The target was the DUF4248 domain-containing protein of Spirosoma arboris.

Target sequence: MALYKYRACFMTDIAKRAGYNDVTLFQCCLTPDDWIEMIKLGWVPYRKKMNPPVVQYLMDKFVPGYDH

Starting nanobody, numbered sequentially: QVQLVESGGGSVQAGGSLRLSCAASGSGDGFILYGWFRQAPGKEREGVAALISGGGPRYYANSVKGRFTVSLDNAKNTVYLQMNSLKPEDTALYYCAAFELLPEDEYDSVGFLYWGQGTQVTVSA

In silico complex, binder last:
């Protein structure tokens, strides 16, 4: 059983936590390598909320120390 | 069986342009991600460009933004990489990648990542 630090949430939620008011500006920081990893972790285009593994990946990379 | 066939590589002088193609076949439902990756000798493979099918935005490495454009012809399952203003640093073996999701249960999405064999791009000073 995998325990994830973050609940499922929207890309806009992560963008806001990273200091962006516009999710499009945050998404410009994502690379093709990021997208490959997100897809391997279970991202799919038809789900509005991203699952916890994807959220953890993005939070760890773009919002380090969020819990501090 | 899924196959990815790259073409369009070659040699060009700095400042020149090339267009890479990757024809994808063998998927019943199509691919949800198409990507271009490259590897220069002695370096790790890096992502260059990607798009998510269904009209989503395109994604680029910072080193190619404004110079490279990825596009998709859905009817042909063919992804393109237009490379303009080429630099010697762009010299690499370029790989096409495609990610397929099989239509399963909502909770059991099974996906496969496929890679092409690569096409060489050489940019001389």
């Amino acid at each position: 059983m995998a325990l994830y630090k973050y609940r499922a949430c929207f890309m806009t939620d992560i963008a806001k936590r990273a200091g962006y008011n516009d999710v499009t500006l945050f998404q410009c920081c994502l690379t093709p390598d990021d997208w490959i990893e997100m897809i391997k972790l279970g991202w799919v285009p038809y789900r509005k909320k991203m699952n916890p593994p994807v959220v953890q990946y993005l939070m760890d990379k773009f919002v380090p120390g969020y819990d501090h | 069986q899924v196959q990815l066939v790259e073409s369009g590589g070659g040699s060009v002088q700095a400042g020149g342009s090339l267009r890479l193609s990757c024809a994808a076949s063998g998927s019943g439902d199509g691919f949800i991600l198409y990507g271009w990756f490259r590897q220069a000798p002695g370096k790790e493979r890096e992502g260059v460009a990607a798009l998510i099918s269904g009209g989503g935005p395109r994604y680029y490495a910072n080193s190619v933004k404004g110079r490279f454009t990825v596009s998709l012809d859905n009817a042909k399952n063919t992804v393109y990489l237009q490379m303009n203003s080429l630099k010697p640093e762009d010299t690499a073996l370029y790989y096409c990648a495609a990610f397929e999701l099989l239509p399963e249960d909502e909770y059991d999405s099974v996906g496969f990542l496929y890679w092409g064999q690569g096409t060489q791009v050489t940019v001389s000073a």

Every structure and binding outcome described here was predicted by computation rather than measured.

## Trial 1

With phenylalanine in place of Leu33 in the binder's CDR1, computed binding went up. The starting nanobody had no reliable pose, whereas Phe33 rested against the target's helical Ile36 and Ile39. The broad ring probably covered these hydrophobic side chains better than leucine. The variant became the parent sequence.

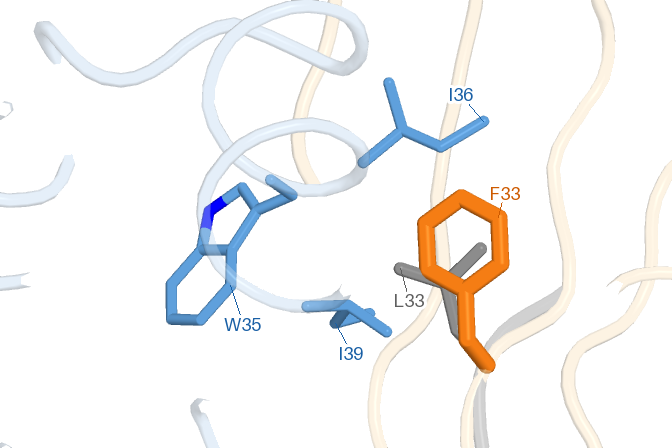
Phenylalanine (orange) in place of the binder's Leu33 (gray), with target residues Trp35, Ile36 and Ile39 (blue). Each close-up shows one of several predicted models, with close polar atoms joined by dashes; the text follows the consensus of the predictions, so the two can differ.

## Trial 2

Leucine in place of Ala50 in CDR2 ranked lower and was dropped. Alanine had touched the target's Pro32, but the variant could not be placed with confidence, suggesting little room for a larger side chain.

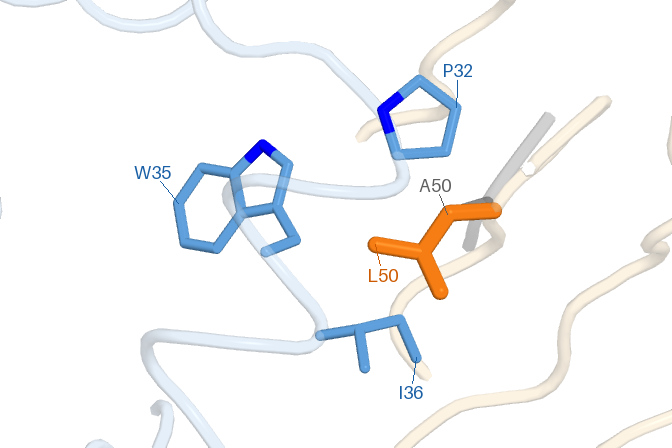
Leucine in place of Ala50, with target Pro32, Trp35 and Ile36.

## Trial 3

Isoleucine in place of Leu101 and tyrosine in place of Asp108, both in CDR3, were together predicted to boost binding and were kept. Residue 101 moved from the target's Val44 to the neighboring Pro45, and the binder's Pro57 gained contact with target Gln27. Neither residue at 108 made a consistent contact. The two contributions could not be separated.

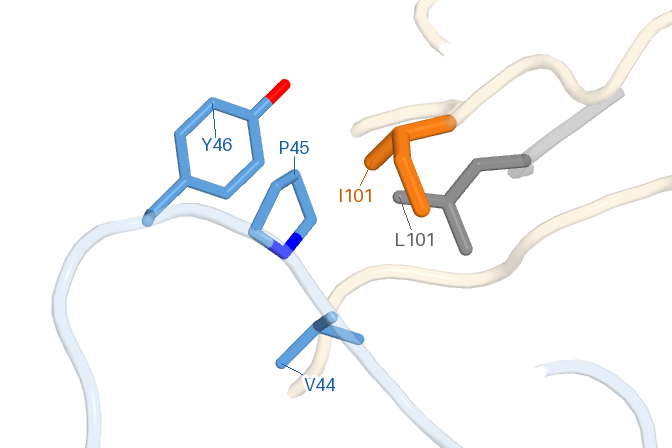
Isoleucine in place of Leu101, with target Val44, Pro45 and Tyr46.

## Trial 4

Arginine in place of Ile52 and phenylalanine in place of Tyr59, both in CDR2, ranked far lower. Ile52 had lain against the target's Trp35, and Tyr59 against Gln27, Leu30 and Trp35. The variant lacked a dependable pose, possibly because of the added charge, the missing hydroxyl or both.

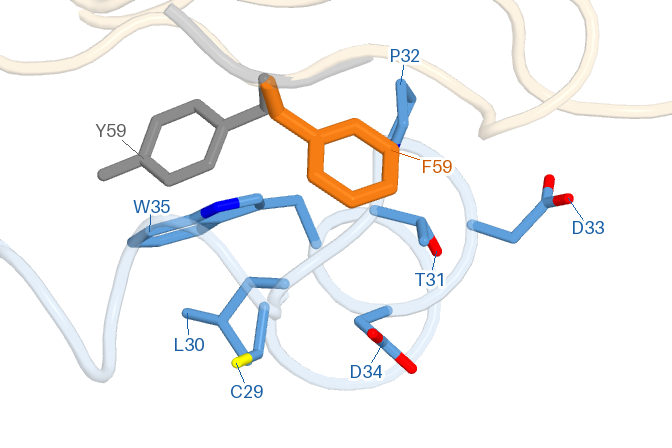
Phenylalanine in place of Tyr59, overlaid on the parent's pose near target Leu30, Pro32 and Trp35.

## Trial 5

Leucine in place of Pro57 in CDR2 was predicted to be tolerated, ranking about level with the parent sequence. It preserved the contact with target Gln27 and also reached Thr24, without evident benefit. Proline was retained.

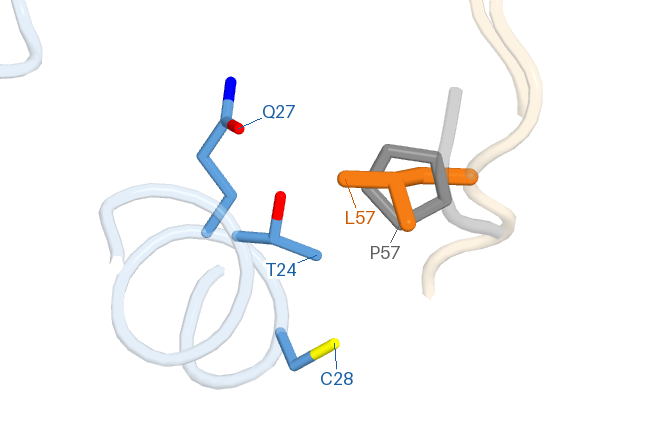
Leucine in place of Pro57, with target Thr24, Gln27 and Cys28.

## Trial 6

Computed binding went down sharply with leucine back in place of Phe33. The ring by now spanned the target's Trp35, Ile36 and Ile39, and the pose became uncertain without it. The CDR3 substitutions apparently could not compensate.

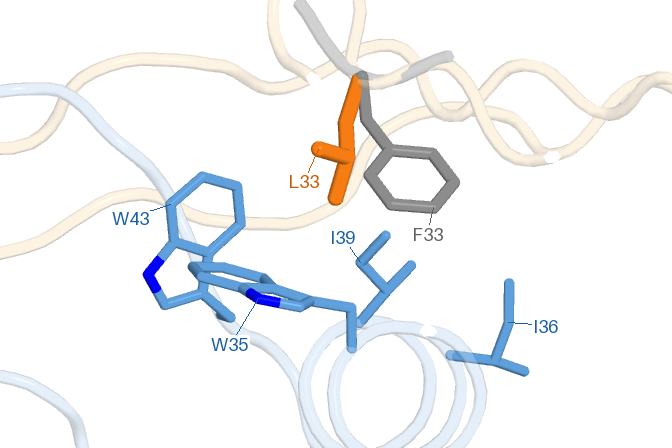
Leucine in place of Phe33, overlaid on the parent's pose near target Trp35, Ile36, Ile39 and Trp43.

## Trial 7

Lysine in place of Tyr59 was predicted to be severely damaging. No reliable pose remained. A flexible, charged chain was probably a poor replacement for the ring that had covered target Gln27, Leu30 and Trp35.

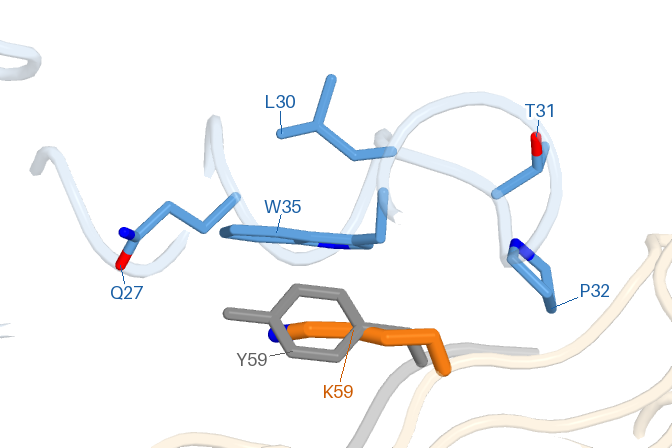
Lysine in place of Tyr59, with target Gln27, Leu30 and Trp35.

## Trial 8

Leucine in place of Phe33, combined with glutamine in place of Tyr59, ranked lower, although a pose survived. Leu33 touched the same target residues as phenylalanine. Gln59 lost Gln27, kept Leu30, reached Pro32 and hydrogen-bonded to Trp35. The binder's Ile32 and Phe99 gained contacts with target Ile39 and Lys40, respectively. The loss was milder than with Leu33 alone, so glutamine may have partly compensated, but the parent sequence stayed.

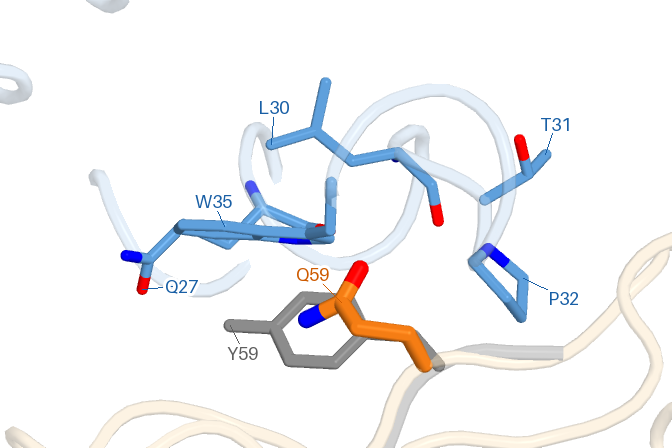
Glutamine in place of Tyr59, with target Gln27, Leu30, Pro32 and Trp35.

## Trial 9

Isoleucine in place of Leu113 in CDR3 was predicted to diminish binding greatly. Leucine had contacted the target's Ile36, and the variant had no well-defined pose. Since the two residues are isomers, shape probably mattered more than hydrophobicity.

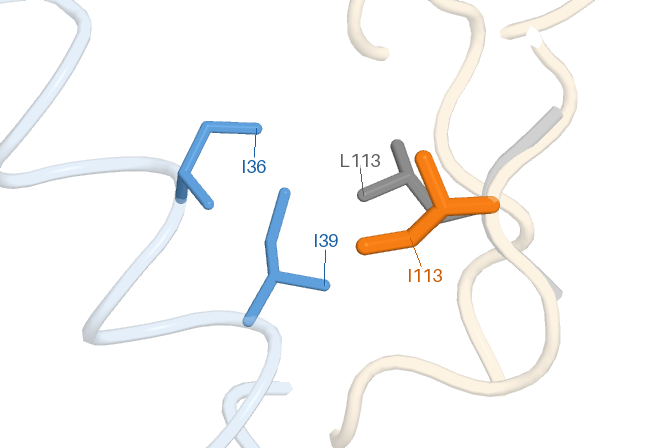
Isoleucine in place of Leu113, overlaid on the parent's pose near target Ile36 and Ile39.

## Trial 10

With valine in place of Phe33, the design ranked far lower and could not be positioned reliably. Valine, though hydrophobic, was presumably too short to span target Trp35, Ile36 and Ile39.

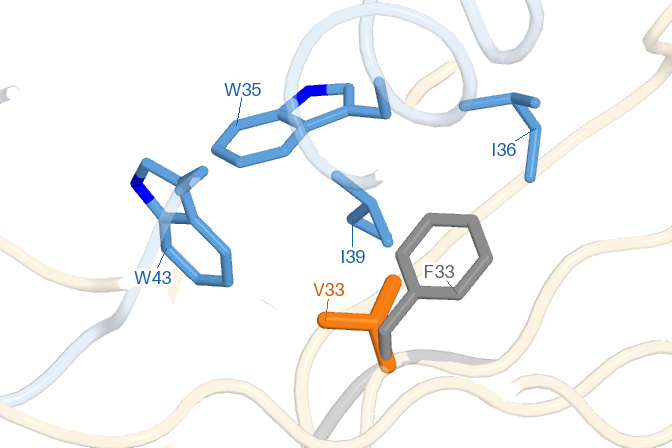
Valine in place of Phe33, overlaid on the parent's pose near target Trp35, Ile36, Ile39 and Trp43.

## Trial 11

Valine in place of Gly111 in CDR3 sent computed binding steeply down. Glycine had made no lasting contact. Valine reached the target's Ile39, but the binder's Ile101 lost target Pro45, suggesting that the added bulk or stiffness disturbed the loop.

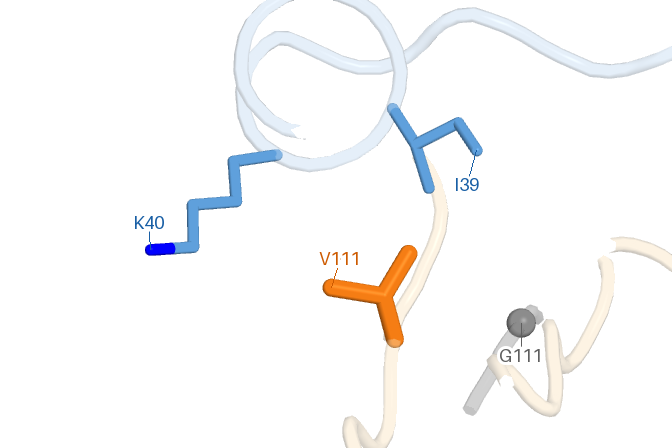
Valine in place of Gly111, with target Ile39 and Lys40.

## Trial 12

Isoleucine in place of Ser53 in CDR2 was predicted to be advantageous and joined the parent sequence. Neither residue touched the target consistently, so the contacts did not explain the gain.

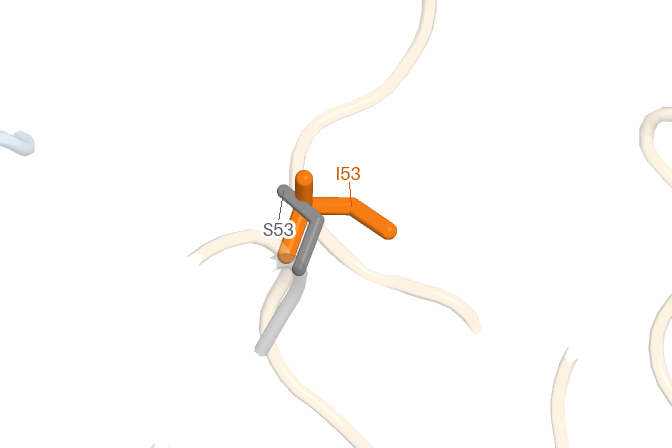
Isoleucine in place of Ser53, with no target residue near enough to draw.

## Trial 13

Glutamate in place of Phe33 ranked far lower, leaving no trustworthy pose. The substitution removed the ring and probably brought a charge against the target's nonpolar Trp35, Ile36 and Ile39.

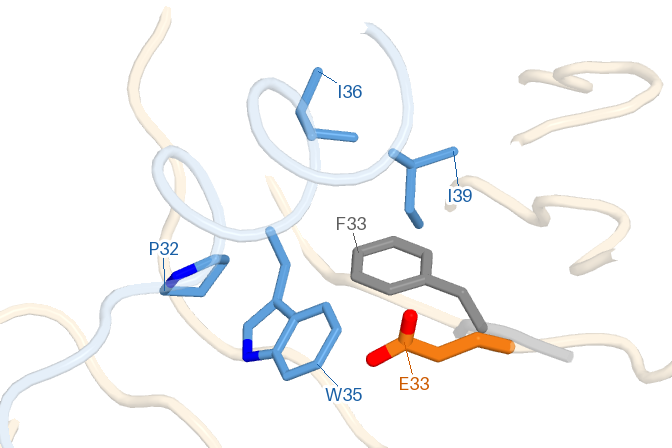
Glutamate in place of Phe33, overlaid on the parent's pose near target Trp35, Ile36 and Ile39.

## Trial 14

Arginine in place of Phe33, together with isoleucine in place of Tyr59, was predicted to be highly damaging. Both rings flanking the target's Trp35 were removed, and no convincing pose was found. Either substitution could have been responsible.

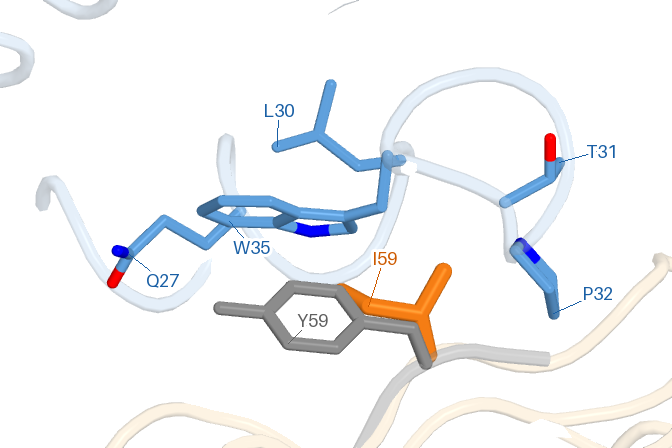
Isoleucine in place of Tyr59, overlaid on the parent's pose near target Gln27, Leu30 and Trp35.

## Trial 15

Computed binding went far down with threonine in place of Ile32 in CDR1 and alanine in place of Pro57. Residue 32 kept target Pro45 but lost Trp43, while residue 57 lost Thr24, Gln27 and Cys28. The pose shifted: the binder's Ile101 gained target Val44, but Phe99, Tyr108 and Val110 parted from Ile36, Tyr46 and Ile39, respectively. Shrinking both side chains may have loosened the fit, though neither substitution was tested alone.

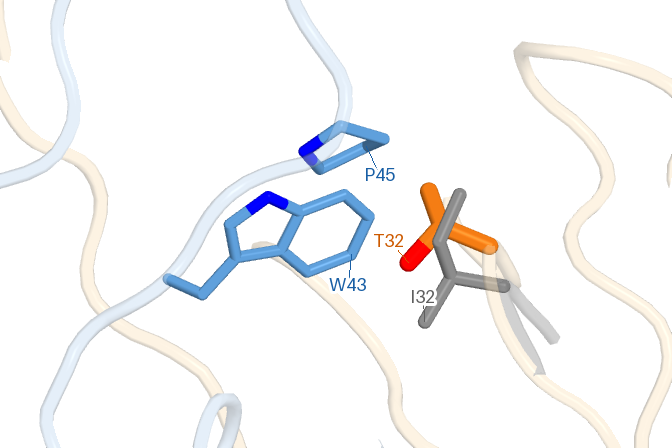
Threonine in place of Ile32, with target Trp43 and Pro45.

## Trial 16

Lysine in place of Val110 in CDR3 was predicted to diminish binding substantially. Valine had nestled against target Ile39 and Trp43, whereas lysine found no stable partner, probably because its charge favored solvent. The binder's Ile52 gained target Trp43, but Phe99 lost Ile36 and Tyr108 lost Tyr46.

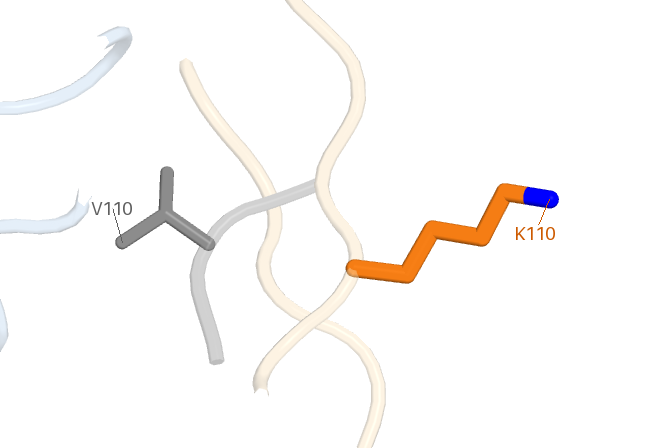
Lysine in place of Val110, with the parent overlaid on the new pose and no target residue near enough to draw.

## Trial 17

Valine in place of Phe99 in CDR3 ranked higher and was kept. Phenylalanine had contacted target Ile36 and Ile39, while valine only grazed Ile39. The reduced contact did not explain the gain, although relief of crowding was possible.

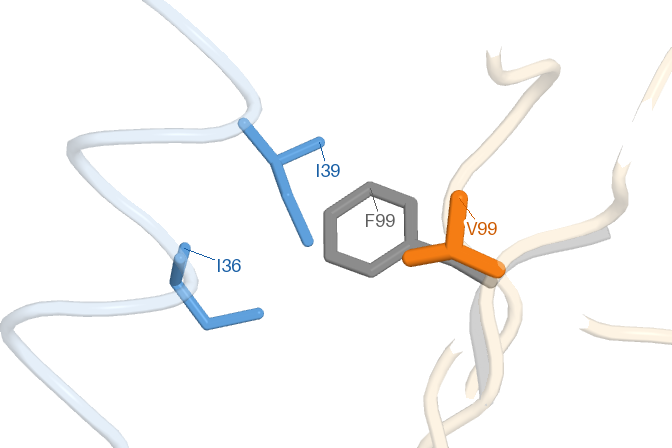
Valine in place of Phe99, with target Ile36 and Ile39.

## Final design

The best design carried Phe33, Ile53, Val99, Ile101 and Tyr108. It ranked far higher than the starting nanobody, and its interface was predicted with moderate confidence.

Final sequence: QVQLVESGGGSVQAGGSLRLSCAASGSGDGFIFYGWFRQAPGKEREGVAALIIGGGPRYYANSVKGRFTVSLDNAKNTVYLQMNSLKPEDTALYYCAAVEILPEDEYYSVGFLYWGQGTQVTVSA

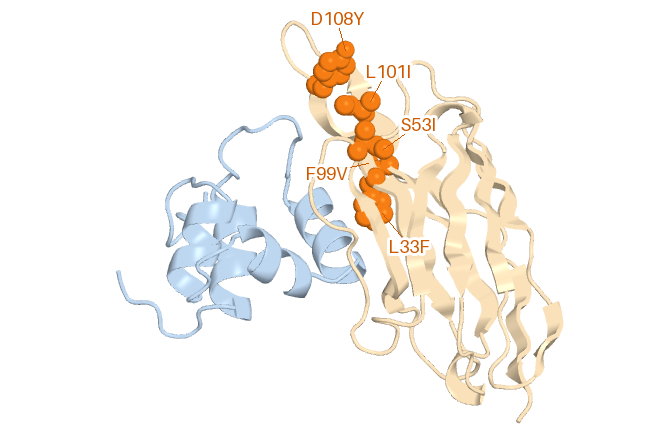
The final complex, with the target pale blue, the binder pale orange and side chains differing from the start as orange spheres.

## What the predictions favored

The predictions favored close nonpolar packing on the target's helical Trp35, Ile36 and Ile39. On the binder, this called for phenylalanine at 33, leucine at 113 and tyrosine at 59, which also reached target Gln27 and Leu30. Binder Ile52 added to the cover on Trp35, a small alanine at 50 suited target Pro32, and proline or leucine at 57 suited the area around Gln27.

The target's loop from Trp43 to Lys48 was met by the binder's Ile32, Ile101, Tyr107, Tyr108 and Val110, of which only Val110 was varied alone. Untested framework contacts included Phe37 against target Pro32 and Ile36, and hydrogen bonds from the Gly47 backbone to target Asp33 and from Lys65 to the backbone of target Cys28.

The predictions disfavored charged residues at binder positions 33, 59 and 110, smaller side chains at 33, added bulk at 50 and 111, and isoleucine at 113. Extra contact was not in itself an advantage: valine was preferred to phenylalanine at 99, and isoleucine was favored at 53 without any persistent contact with the target.